Q: The target is a DUF1488 domain-containing protein from Variovorax: MEYDRDSTRLSYHGWEIRSHLTSASFDGTVAAGAMLYFEEACQCHIISCRQFANAGDAIQAIETRASLWIDDRESHPRTSYVEPSLLS

The starting binder is a nanobody: QVQLVESGGGLVQSGDSLRLSCTASGRTIDYDLMGWYRQAPGKRRELVADISKDGIATYADSVKGRFTISRDNTKDTVYLQMNSLKPEDTAVYYCNARAEETGEDYWGKGTQVTVSS

This is the structural model for those sequences.
């Protein structure tokens, strides 16, 4: 079975986190991103604006951020409807 | 008391760019997330983009590739560069910041962005 560290899929609470490398620099540092799928539809994208020493660290950081995003969405819905007149 | 002050909204034409900024002030606290949500009339408030203090950004699928989020941790300021604007981007844009220690969310009053065809 071929080892694939440049692209991963991780199941998390009904979501699928699809991670990948986005860039590599001459000094060996890399960046990564992910697409977060729910019910086979991409809902958001995660992009690292920083470089990491290696692909493993980059993917781990992205997966950690993705799982925190999913946990936060499921427990504290920031996307709930808010009637504008109720905000004043 | 924490206050988020937004700026940069306005009326533009399809294809134009706008840059939003938002500064959190009032307390010396750390924010693990800062970002932008938007709400069009009759619709749910939705994520546009957020960014962690470690520089990891999240974008809604509908804005990926057109919008870029960044932050300046020394000024507690978050920016949203909005390129290739479309009429469907029309909404009130709200700044959000989440306190690291407490998890408490703070919200701005919102800034109107209107994109005409």
């Amino acid at each position: 079975m071929e080892y694939d560290r440049d692209s991963t899929r991780l199941s998390y609470h009904g979501w699928e986190i699809r991670s990948h490398l986005t860039s590599a620099s001459f000094d060996g540092t890399v960046a990564a991103g992910a697409m977060l799928y729910f019910e086979e539809a991409c809902q958001c994208h995660i992009i690292s604006c920083r470089q990491f020493a290696n692909a493993g660290d980059a993917i781990q950081a992205i997966e950690t951020r993705a799982s925190l995003w999913i946990d936060d969405r499921e427990s504290h819905p920031r996307t709930s409807y808010v009637e504008p007149s109720l905000l004043s | 008391q924490v206050q988020l002050v937004e700026s940069g909204g306005g009326l533009v034409q399809s294809g134009d760019s706008l840059r939003l900024s938002c500064t959190a002030s009032g307390r010396t606290i750390d924010y693990d997330l800062m970002g932008w949500y938007r709400q069009a009339p009759g619709k749910r408030r939705e994520l546009v983009a957020d960014i962690s203090k470690d520089g990891i950004a999240t974008y809604a699928d509908s804005v990926k590739g057109r919008f870029t989020i960044s932050r300046d941790n020394t000024k507690d300021t978050v920016y949203l560069q909005m390129n290739s604007l479309k009429p469907e981007d029309t909404a009130v844009y709200y700044c959000n910041a989440r306190a690291e220690e407490t998890g408490e969310d703070y919200w701005g009053k919102g800034t109107q962005v209107t994109v005409s065809s």

How does it sit on the target?

A: Its CDR2 runs alongside a target strand, with binder A57 and Y59 pairing backbone to backbone with target I47 and H45. Binder L47, D50, I56 and T58 meet a target helix bearing R65 and W69, while framework and CDR3 residues gather around R78 in a target loop. Numbering is sequential along each chain, not an antibody scheme. These structures and all the binding effects, however plausible, are computed rather than measured.

Q: Does G55L/N96Q compromise recognition of the target?

A: No, predicted recognition improves, and this mutant becomes the parent, the design that receives new edits. In CDR2, L55 keeps glycine's backbone hydrogen bond to target C49 and adds side-chain packing against it. In CDR3, Q96 gives up asparagine's hydrogen bond to target R78, and binder Y37 and D105 also lose contact with that arginine. The new packing may help, as may less repulsion between binder R98 and target R78, but neither edit can be credited alone.

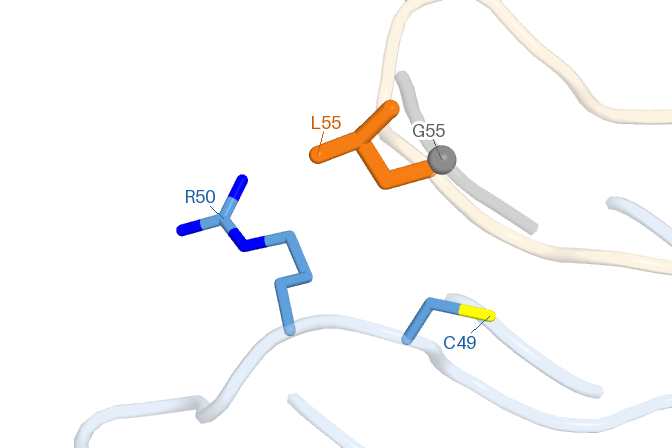
G55L beside target C49 and R50, with the old side chain gray, the new one orange and target residues blue. The close-ups each come from a single predicted structure, whose polar contacts are dashed; the description keeps to bonds found in a majority of the models.

Q: Would L33Q/Y59L be considered an affinity-maturing change?

A: Yes, it matures predicted affinity, and both edits carry forward. In CDR1, Q33 grazes target R65 as leucine does, and now brushes target R78 too. L59 preserves the backbone bond to target H45 and the packing against I47. Elsewhere, binder Y37 returns to target R78, and binder R44 and R45 hydrogen-bond to the target backbone at T79 and R78. The benefit may be indirect, through a better-seated target loop.

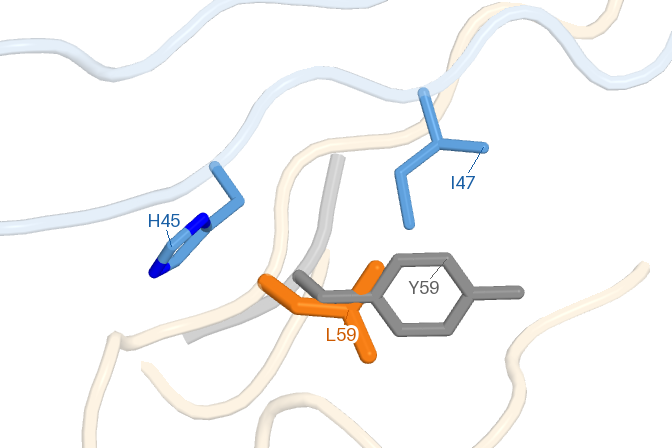
Y59L beside target H45 and I47.

Q: Is binding worse or better with the reversal L59Y?

A: Neither; predicted binding is about unchanged, so the parent keeps L59. Both residues bond to the backbone of target H45 and rest against I47, and a few added contacts elsewhere bring no clear benefit. This suggests that L33Q accounts for the preceding gain, although its faint contacts do not show why.

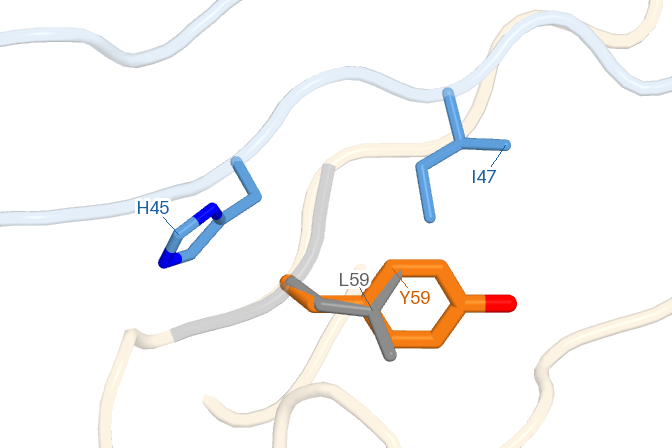
L59Y beside target H45 and I47.

Q: True or false: the Q96N/D105T mutant would outperform the parent.

A: False, it is predicted to underperform by a wide margin. In the current parent's model, binder Q96 lies against target R78 and binder D105 forms a salt bridge with it. Neither replacement holds a steady contact, and binder R44 and R45 lose their bonds to the same loop. Shortening one partner and removing the other's charge probably loosens the hold on R78.

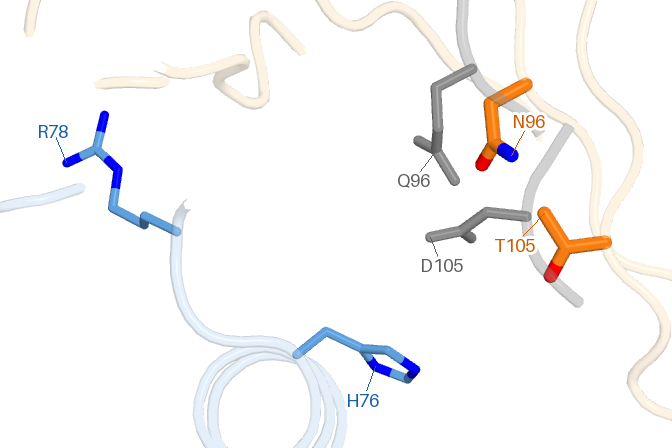
Q96N/D105T with target H76 and R78.

Q: Is T58R/L59F bad news for binding?

A: Yes, very bad news in the prediction. The parent's T58 fits against target C44 and W69, next to the strand pairing made by binder L59. The mutant cannot be placed reliably, so its contacts are unknown. A long, charged arginine may crowd threonine's site, and tolerance of tyrosine at 59 makes phenylalanine the less likely culprit.

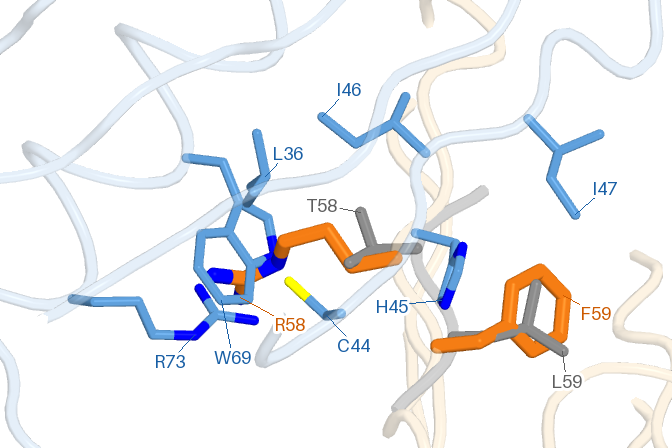
T58R/L59F laid onto the parent's pose, with target residues including C44, H45, I47 and W69.

Q: What does D50S/I51L do to affinity for the target?

A: It reduces predicted affinity. In the parent, binder D50 hydrogen-bonds to target W69 and pairs with the charge of R73, while serine makes no lasting contact. Either residue at binder 51 only skims target C49. The binder also shifts, gaining contacts with target C49, R50 and R65 but losing some at R78 and T79. The aspartate may help set the orientation, though it is not changed alone.

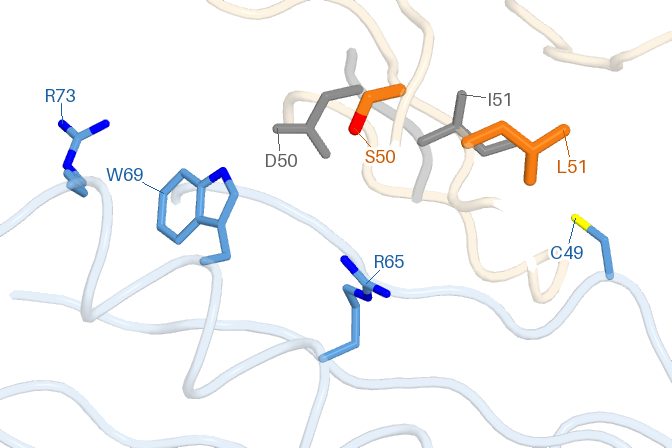
D50S/I51L with target C49, R65, W69 and R73.

Q: Does Q96S compromise recognition of the target?

A: Yes, modelled recognition is compromised. Glutamine rests against target R78, whereas serine hardly reaches it, and binder R44 loses its bond to the backbone of target T79. This single edit shows that position 96 matters in the predictions, probably because a longer side chain helps enclose the arginine.

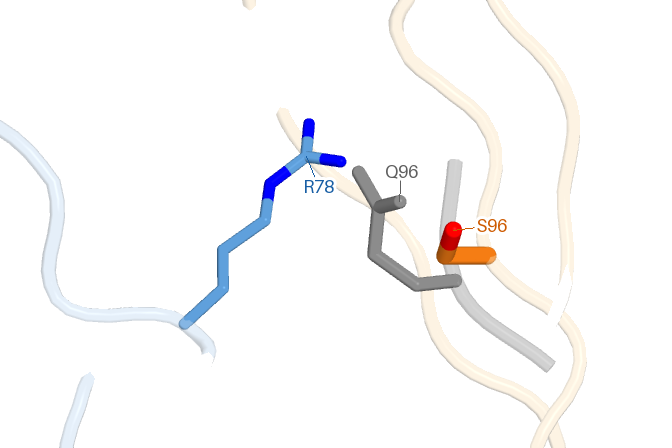
Q96S beside target R78.

Q: Would I51K/I56Q count as affinity-maturing?

A: No, it sharply erodes predicted affinity. In the parent, binder I56 covers target A61 and R65, while binder I51 has only a glancing contact with target C49. No dependable binding arrangement emerges for the mutant. Position 51 usually faces into a nanobody's fold, so lysine could disturb CDR2, but glutamine could also fit poorly against the helix.

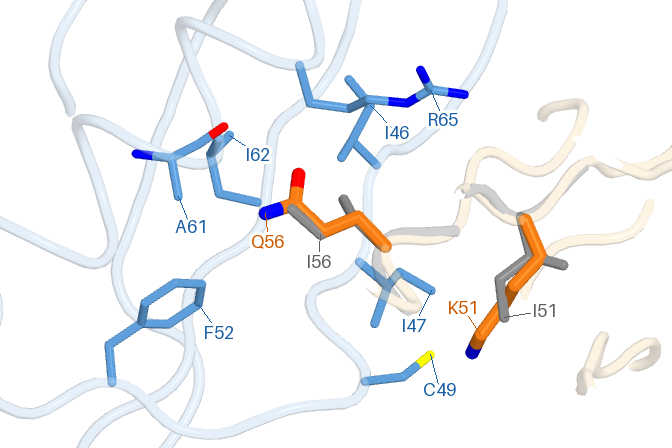
I51K/I56Q laid onto the parent's pose, with target residues including C49, A61 and R65.

Q: Is binding worse or better with T58I/L59Y?

A: Neither; it is computed to be about the same, and the parent stays. I58 keeps threonine's contacts with target C44 and W69 and also reaches I46 and R65, while binder Y59 does what leucine does. Nearby CDR2 residues gain polar contacts with target R50 and R65. Additional contacts do not necessarily make a better design.

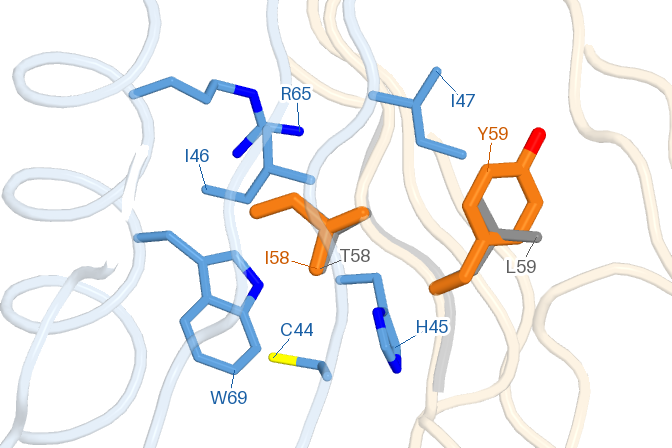
T58I/L59Y with target C44, H45, I46, I47, R65 and W69.

Q: True or false: the Y106F mutant would outperform the parent.

A: False, the two are expected to tie, so Y106 remains. Neither ring at this CDR3 position engages the target steadily, which probably explains why the hydroxyl is dispensable.

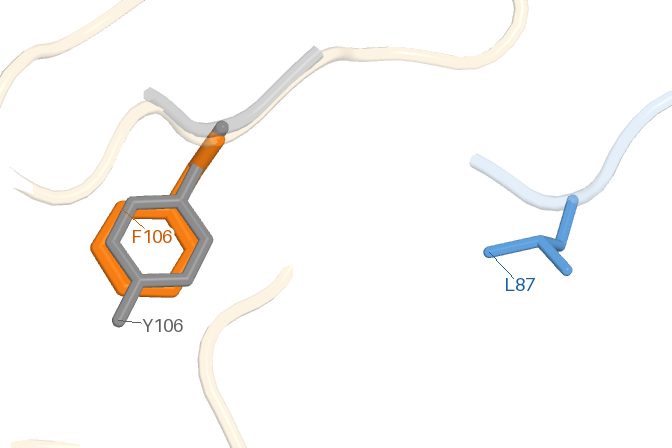
Y106F with target L87.

Q: Is S52K/D54K bad news for binding?

A: Yes, predicted binding is far worse. In the parent, binder S52 sits against target R65, and binder D54 lies at the edge of target R50. The mutant has no trustworthy pose from which to read contacts, but placing lysines near these arginines plausibly causes repulsion.

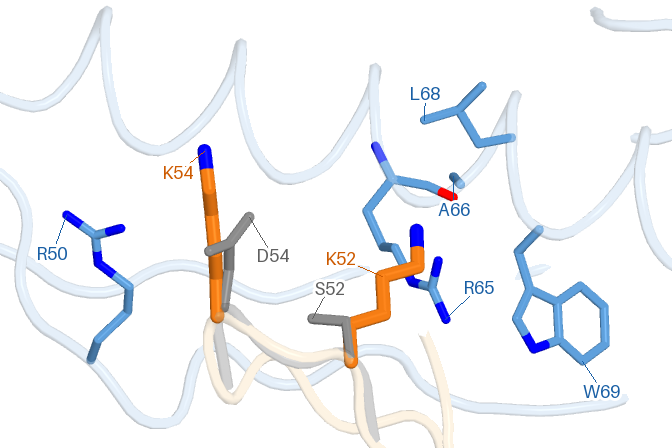
S52K/D54K laid onto the parent's pose, with target residues including R50, R65 and W69.

Q: What does G103N do to affinity?

A: It leaves predicted affinity about where it is, and the parent keeps glycine. This CDR3 position goes from brushing target H76 to making a backbone hydrogen bond with it. Such a bond may gain little over bonding to water.

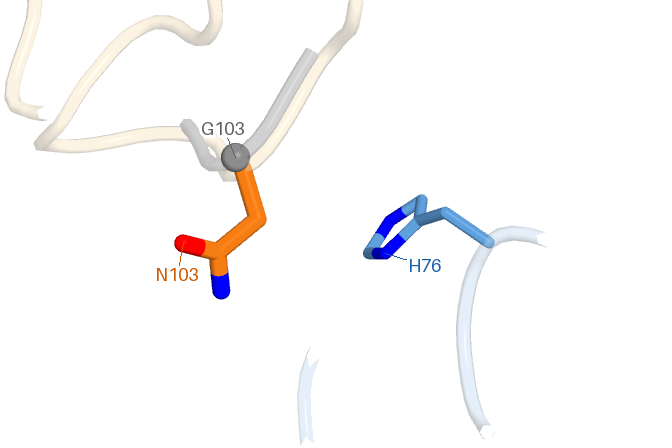
G103N beside target H76.

Q: Does I56T compromise recognition of the target?

A: No, predicted recognition improves, and this mutant becomes the parent. The smaller threonine lets go of target A61 but stays against R65. Binder D54 now forms a salt bridge with that arginine, and binder Q39 bonds to the backbone of target V82. In exchange, binder S52 loses its packing against target R65, and binder L55 its backbone bond to target C49. A compact polar residue may give the arginine room to meet the aspartate.

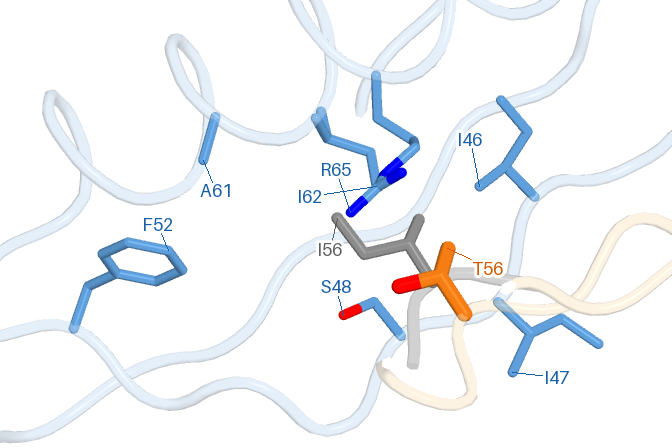
I56T among target residues including F52, A61, I62 and R65.

Q: Would S52Y/D54H be an affinity-maturing change?

A: No, it erodes computed affinity. Binder H54 only grazes target R65, where aspartate makes a salt bridge. Binder Y52 skims that arginine much as serine does, adding only faint contact with target W69 and D72. The bond from binder Q39 to target V82 also disappears. Losing the charge pair is a likely cause, though tyrosine's bulk may contribute.

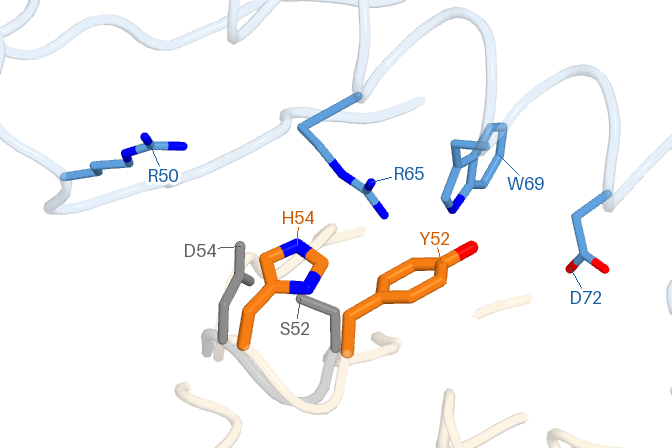
S52Y/D54H with target R50, R65, W69 and D72.

Q: Is binding worse or better with T56I/T58I?

A: Worse, by prediction. Both isoleucines touch more than the threonines do: I56 adds target F52 and A61, and I58 adds target I46 and R65. However, target R65 trades its salt bridge with binder D54 for one with binder D50, and binder Q39 releases target V82. Since T58I is tolerated alongside L59Y, undoing I56T is the likelier cause.

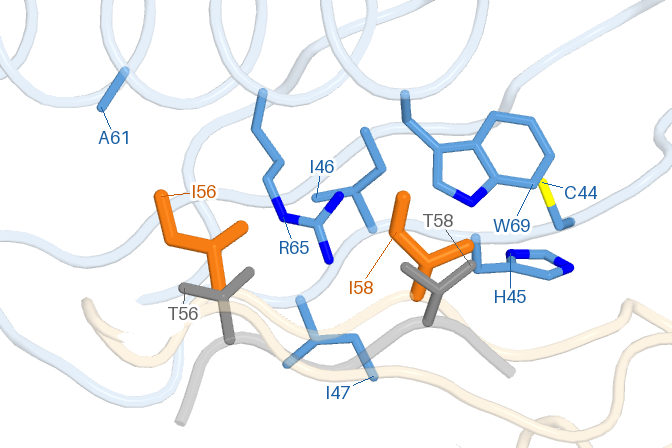
T56I/T58I with target residues including C44, I46, A61, R65 and W69.

Q: True or false: the L59M/R98M mutant would outperform the parent.

A: False, the predictions put them about level, and the parent stands. M59 retains leucine's contacts with target H45 and I47. In CDR3, R98 forms a salt bridge with target D72 but sits near the like charge of target R78, whereas methionine simply rests against D72. Removing an attraction and a repulsion together may roughly cancel.

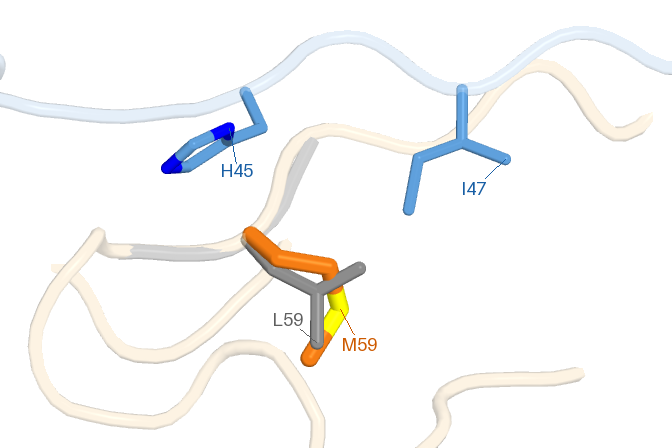
L59M beside target H45 and I47.

Q: Which design comes out best overall?

A: The one carrying L33Q/G55L/I56T/Y59L/N96Q. It is predicted to bind far better than the start, with a confidently modelled interface: QVQLVESGGGLVQSGDSLRLSCTASGRTIDYDQMGWYRQAPGKRRELVADISKDLTATLADSVKGRFTISRDNTKDTVYLQMNSLKPEDTAVYYCQARAEETGEDYWGKGTQVTVSS

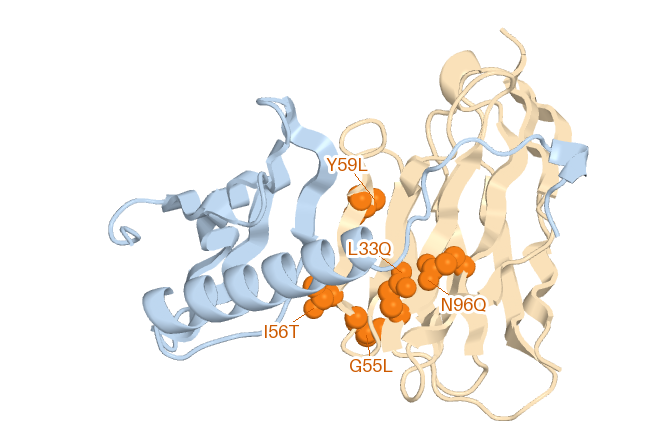
The whole final complex, with the target pale blue, the binder pale orange and side chains that differ from the start as orange spheres.

Q: What does this target want from a binder?

A: The predictions favor backbone pairing of binder 57, 59 and 61 with target I47, H45 and Q43. Position 59 accepts leucine, tyrosine or methionine, each able to cover target I47. Along the target helix, they favor compact and acidic binder residues: T56 and D54 at target R65, and D50 and T58 at target W69, with isoleucine apparently tolerated at 58.

They also favor enclosing target R78 with the binder's aromatic Y37 and W107, the reach of Q96 and the negative charge of D105, while binder Q39, R44 and R45 hold that loop's backbone. Binder Q33 and L55 belong to the favored design too, though their roles are less clear.

The predictions argue against shortening binder 96, and against the paired edits that remove the acids at 50, 54 or 105 or put positive charges at 51, 52, 54 or 58. On this arginine-rich surface, well-placed acids and a close fit appear to count for more than extra hydrophobic bulk.